Designing a minibinder for a Halomonas XRE family regulator

An arginine juts from a loop of the target, an XRE family transcriptional regulator from Halomonas, and offers a positive charge beside a stretch of leucines and alanine. A 92-residue minibinder is modelled against this surface.

Target sequence: MSTARSYANAEMTDPPRSCPDELDVRELEKRTRLMRIIIRLIAVSELGSREIARRAGLPVQKVSDLLAGRLEHLNVDELYVLRRTLETEAPLH

Starting binder: GVEVRRFPFNKNRDIYIVADPDERFLGPFALFIKKNASVKEMAKLAIEAAIDQYLEDNGMTFDELSPEIQEGFKKAEKKIYEAFRELLEAEQ

All structures and outcomes here come from computer prediction, and real binding may differ.

That arginine is the target's R70, and it starts out paired with the binder's E3. The binder's strands cover the target's V25, L28, A68 and L71, one of its loops reaches L67 and I39, and its first helix meets R36. Every mutation is in the binder. Each mutant is built from and compared with the reference, the best design so far.

Problem: Do R5→N, R24→I and K75→R together favour or disfavour binding?

Solution: They are predicted to disfavour it. In the reference, R5 on the first strand forms a salt bridge with the target's E72, loop residue R24 lies against the target's I39 and L67, and K75 on the second helix has no lasting contact. The mutant cannot be placed reliably, and the blame cannot be divided. The starting design remains the reference.

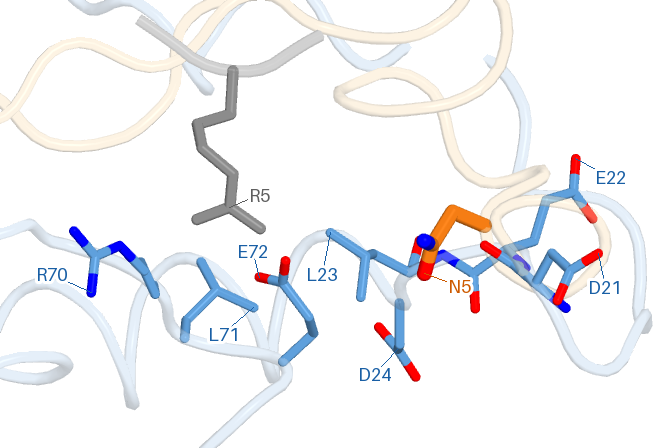
R5→N overlaid on the reference pose near the target's R70 and E72, with the old side chain gray, the new one orange and target residues blue. Throughout, dashed lines are the polar contacts of just the one model drawn; a bond that most other predictions lack is treated as absent in the text.

Problem: How would you describe the impact of D57→Y on binding?

Solution: Negative, most likely. D57, on the first helix, forms salt bridges with the target's R33 and R36. Tyrosine is bulky and uncharged, so the loss of that pairing probably explains why the model finds no convincing complex. D57 stays.

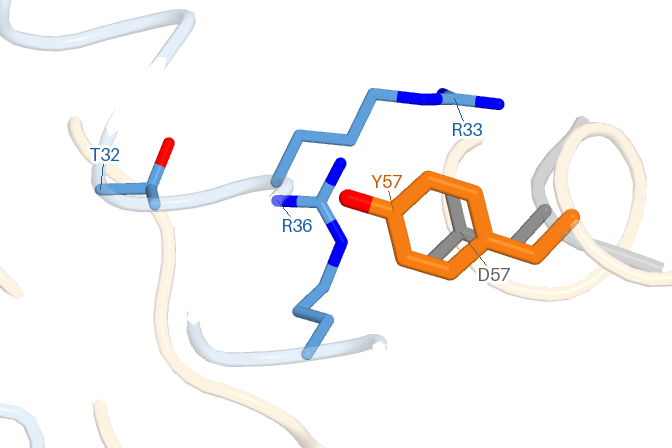
D57→Y overlaid on the reference pose beside the target's T32, R33 and R36.

Problem: Are R5→Y and P28→H harmful or helpful to the complex?

Solution: Harmful, by prediction. The binder's P28 sits in a loop against the target's M35, R36, I39 and G69, with a backbone hydrogen bond to R36. Histidine is larger and does not restrain the backbone as proline does, while tyrosine cannot replace the charge of R5. Either could account for the uncertain docking, and both are dropped.

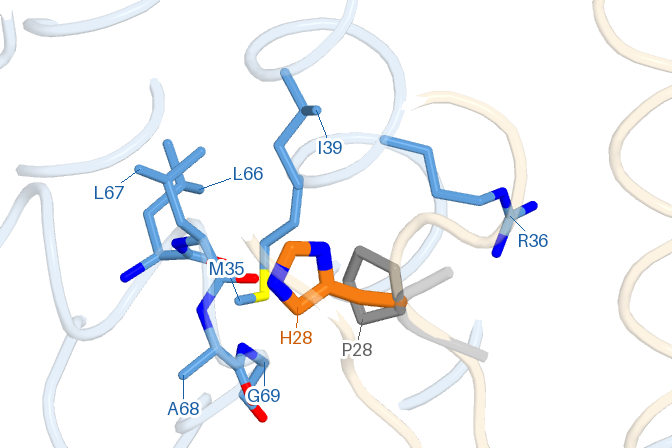
P28→H overlaid on the reference pose among the target's M35, R36, I39 and G69.

Problem: Does A30→L affect how the binder binds the target?

Solution: It seems to: predicted binding improves. Alanine on the third strand reaches only the target's L28, whereas leucine also reaches E29 and T32, plausibly filling vacant space along that helix. The binder shifts, F7 loosens its contact with the target's E72, and D57 trades its salt bridge to R33 for a backbone hydrogen bond with R40. This mutant becomes the reference.

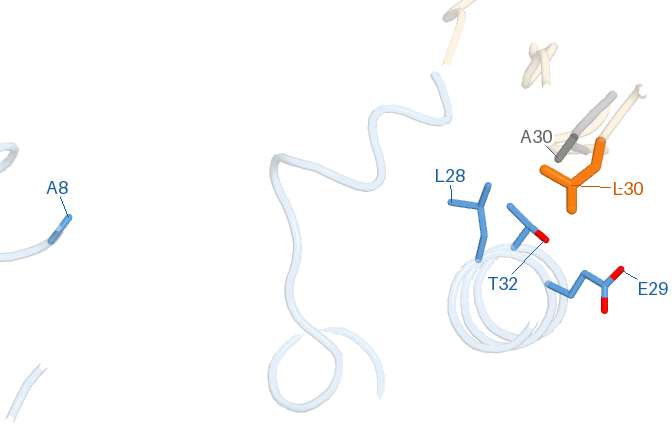
A30→L beside the target's L28, E29 and T32.

Problem: Is binding impaired by D20→A?

Solution: Yes, severely, in the model. Loop residue D20 only grazes the target's L67, yet the mutant has no dependable placement. The contacts do not explain this. Aspartate side chains often brace turns, so D20 may hold its loop in shape. It is retained.

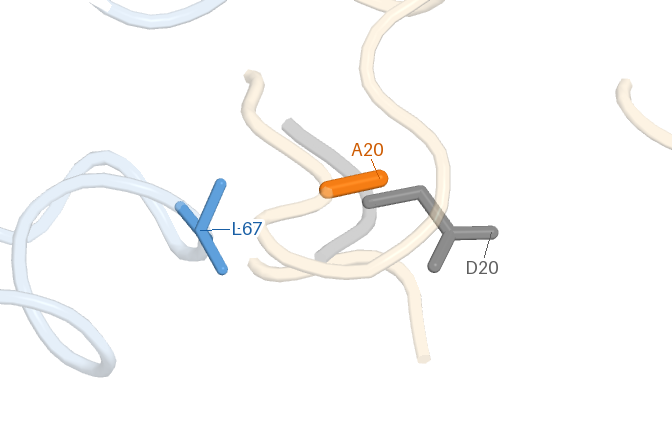
D20→A overlaid on the reference pose near the target's L67.

Problem: Do F7→M and G27→A favour or disfavour binding?

Solution: They are expected to favour it. On the first strand, F7 merely brushes the target's E72, while flexible M7 settles against the target's L28. In the loop, alanine's methyl group turns glycine's faint contact with the target's R36 and I39 into a firmer one, although P28 loses touch with M35. Both mutations add nonpolar contact, and neither can take sole credit. Both enter the reference.

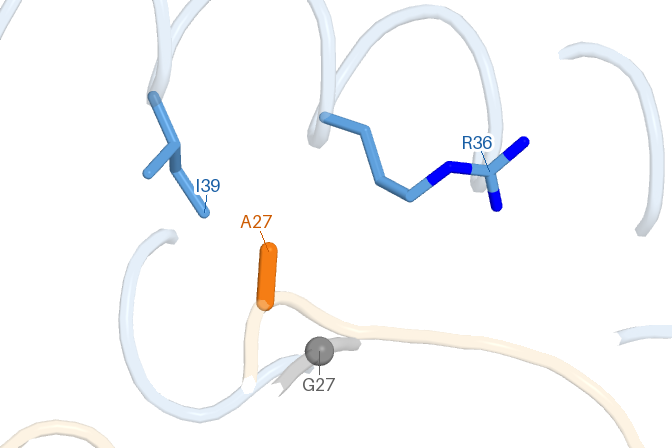
G27→A beside the target's R36 and I39, with the old binder overlaid on the new pose.

Problem: What is the impact of E3→K on binding?

Solution: Strongly negative, most likely. E3, on the first strand, forms the salt bridge with the target's R70. Lysine replaces that attraction with a like charge, a plausible reason why no trustworthy complex emerges. E3 stays.

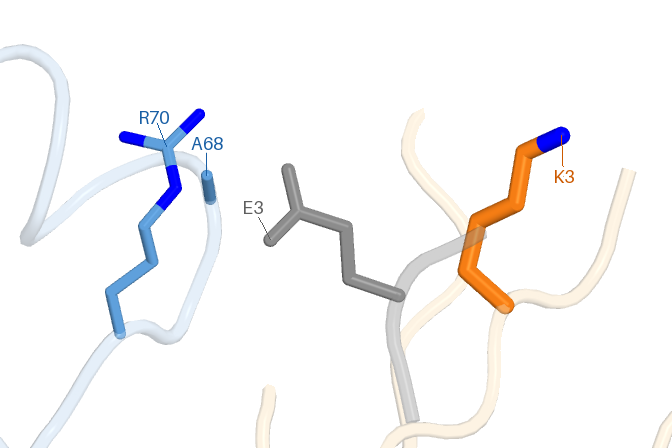
E3→K near the target's A68 and R70.

Problem: Are E3→Q and I17→T harmful or helpful?

Solution: Very harmful, the model suggests. Glutamine keeps the shape of E3 but lacks the charge that pairs with the target's R70. On the second strand, I17 rests against the target's L71, and threonine is smaller and more polar. The loss of a clear binding position fits a need for an acid at position 3, but I17→T could equally be responsible. Neither is kept.

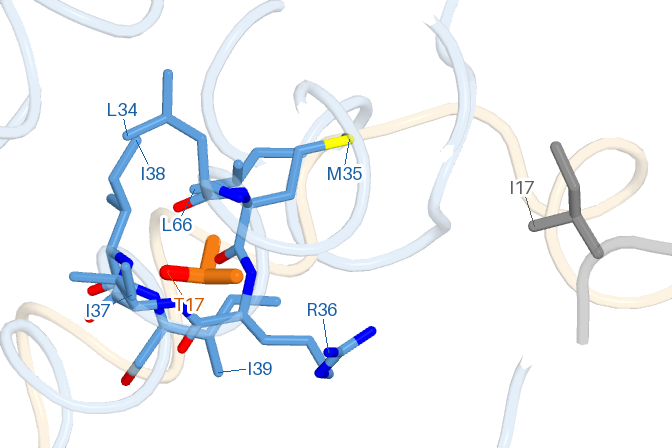
I17→T overlaid on the reference pose, with the target's M35, R36, I39 and L66.

Problem: Do L31→Y and E56→W affect binding?

Solution: They seem to: predicted binding weakens sharply. L31 on the third strand just skims the target's Y7, and E56 on the first helix has no persistent partner. Such sparse contacts do not explain why the docking becomes unreliable, though larger aromatic rings might disturb the binder's own packing. The reference is unchanged.

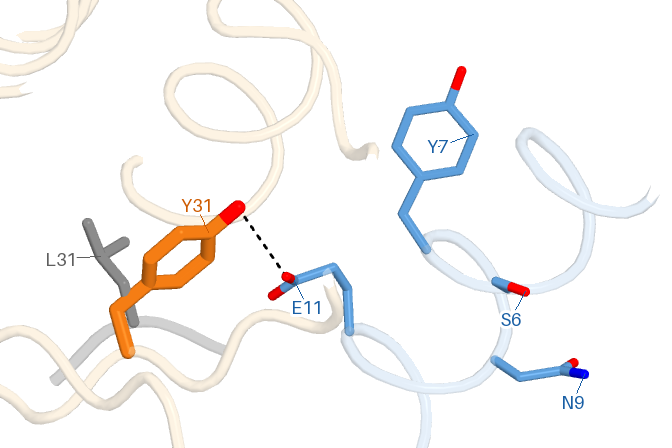
L31→Y near the target's S6, Y7, N9 and E11.

Problem: Is binding impaired by L30→A and Q53→R?

Solution: Yes, heavily, by prediction. Returning to alanine removes the side chain that now spans the target's Y7, L28, E29 and T32. On the first helix, Q53 hydrogen bonds to the target's R36, and arginine there would put two positive charges together. Both changes may contribute to the failure to dock convincingly, and both are discarded.

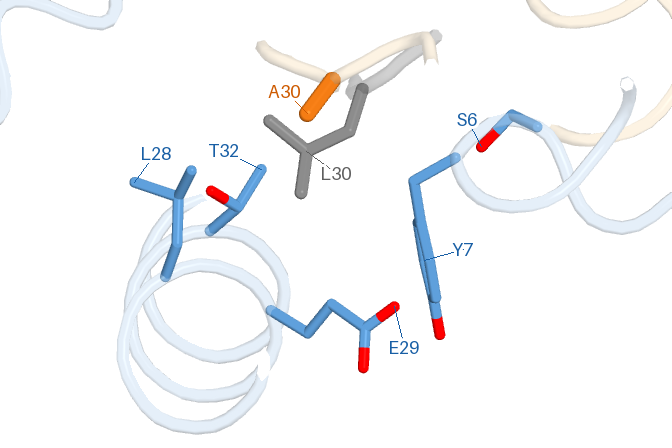
L30→A overlaid on the reference pose beside the target's Y7, L28, E29 and T32.

Problem: Do R24→L, F32→V and N58→M favour or disfavour binding?

Solution: The prediction is that they favour it. R24 has only glancing contact with the target's I39, I42, A43 and L67, whereas leucine nestles against I39 and A43, a natural match for this nonpolar patch. On the third strand, valine gives up the contacts of F32 with the target's Y7 and V25. Position 58, on the first helix, stays at the fringe of the target's R40.

The binder shifts, so that Y54 meets the target's R40, D57 exchanges its hydrogen bond with R40 for a salt bridge, and I15 leaves the target's L28. L24 is an appealing explanation, but it is not tested alone. All three mutations join the reference.

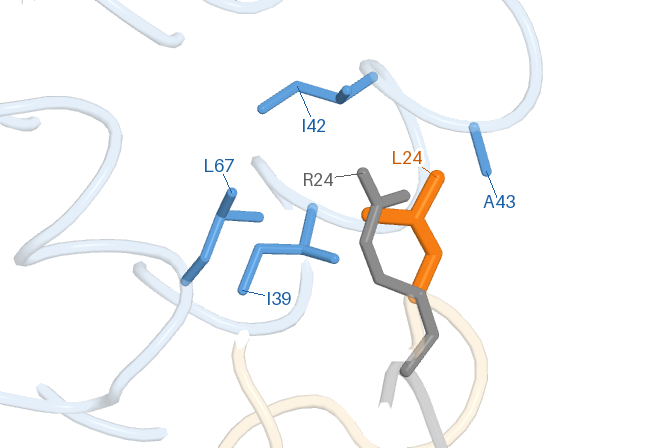
R24→L beside the target's I39, I42, A43 and L67.

Problem: How would you describe the impact of P21→F?

Solution: Very negative, most likely. P21 fits against the target's L67 and A68. Phenylalanine is also nonpolar, but it may crowd this spot or relax a loop that proline holds rigid. The model cannot settle on a complex, so P21 stays.

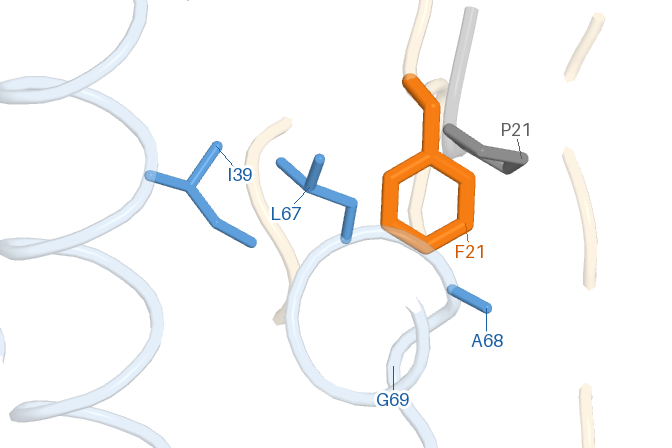
P21→F near the target's I39, L67, A68 and G69.

Problem: Are L24→R and L30→R harmful or helpful?

Solution: They are predicted to be very harmful. L24 covers the target's I39 and A43, and L30 lies against its L28 and E29. Both become long, charged side chains, and no credible arrangement remains, despite the chance of pairing with E29. Earlier references tolerate R24, which casts suspicion on R30 without proving it responsible. Both leucines stay.

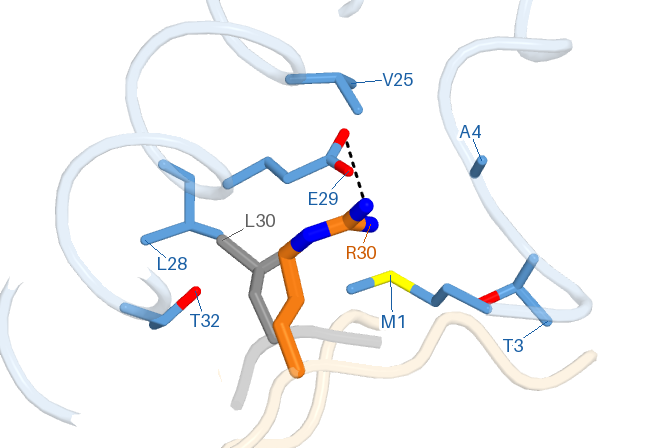
L30→R near the target's V25, L28, E29 and T32.

Problem: Does N10→D affect binding?

Solution: It doesn't appear to in the model. Neither asparagine nor aspartate at this first-strand position holds a contact with the target. Elsewhere, R5 loses a hydrogen bond to the backbone of the target's A68, at no evident cost. The reference keeps N10.

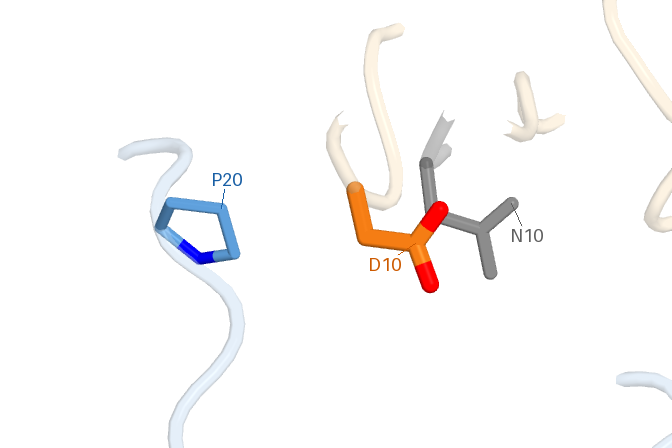
N10→D with the target's P20.

Problem: Is binding impaired by R5→N and V39→L?

Solution: Not at all; it is predicted to be enhanced. R5 hydrogen bonds to the backbone of the target's A68 and G69 and pairs with E72, but it also presses a positive charge against R70. Asparagine only brushes A68, G69 and R70, so relief from repulsion may outweigh the lost bonds. The binder's position 39, on the first helix, stays clear of the target, and Y54 loses contact with the target's R40.

R5→N also appears in the lower-ranked first mutant, with different companions, so its own effect remains uncertain. Both mutations enter the reference.

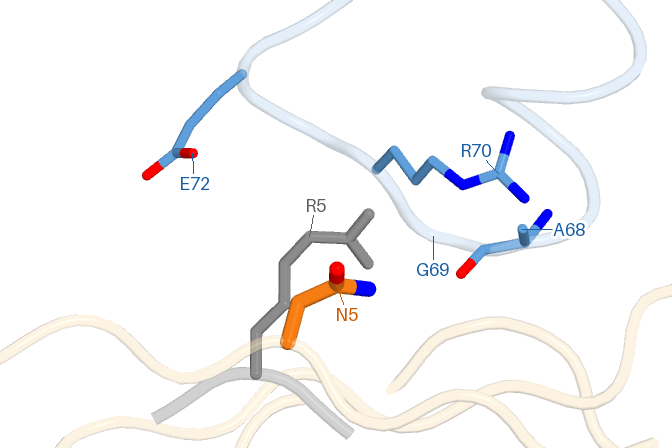
R5→N beside the target's A68, G69, R70 and E72.

Problem: On this new reference, does N10→D favour or disfavour binding?

Solution: It is expected to disfavour it. Position 10 again has no stable contact, and N5 even gains a hydrogen bond to the backbone of the target's G69, so the contacts do not explain the decline. A mutation that is neutral in one background can be costly in another. N10 stays.

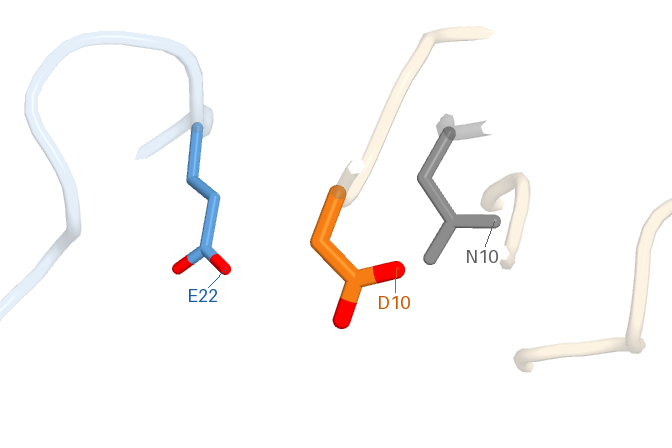
N10→D with the target's E22.

Problem: What is the impact of N10→D, K11→P and D14→N together?

Solution: Strongly negative, most likely. These positions run from the first strand through a loop into the second, and none has a sustained target contact to explain why the docking becomes doubtful. Proline might distort the turn, but it is not tested separately. The reference stands.

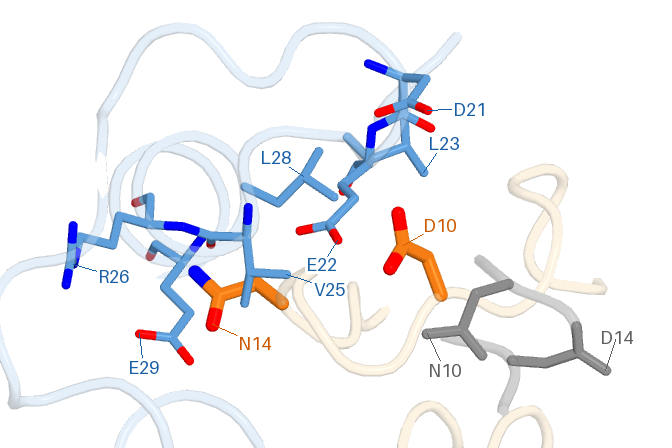
D14→N and N10→D overlaid on the reference pose near the target's D21, E22, V25 and R26.

The best design overall is the reference that carries R5→N, F7→M, R24→L, G27→A, A30→L, F32→V, V39→L and N58→M. It is predicted to bind far better than the starting design, with a confidently modelled interface.

Final binder: GVEVNRMPFNKNRDIYIVADPDELFLAPFLLVIKKNASLKEMAKLAIEAAIDQYLEDMGMTFDELSPEIQEGFKKAEKKIYEAFRELLEAEQ

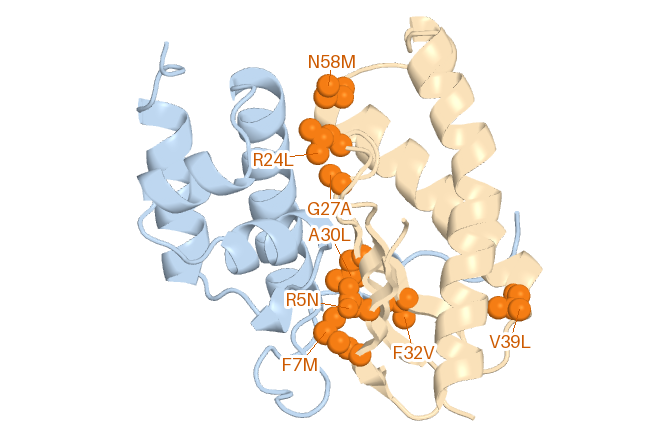
The final complex, with the target pale blue, the binder pale orange and side chains that differ from the start as orange spheres.

The predictions favour acids opposite the target's arginines, with E3 facing R70 and D57 facing R36, and a neutral Q53 alongside R36. Nonpolar side chains carry most of the remaining interface. The binder's M7, F9, I15 and L30 cover the target's surface around V25 and L28, while I17 and A19 meet the target's L71 and A68. Leucine at position 30 is the only gain traced to a single mutation.

In the binder's loop, the predictions favour keeping D20 and the compact prolines P21 and P28, with L24 and A27 against the target's I39. They argue against adding positive charge opposite the target's R70 or R36, putting aromatic bulk at binder positions 21 or 57, shrinking or charging L30, and assuming that a residue with little target contact is free to change.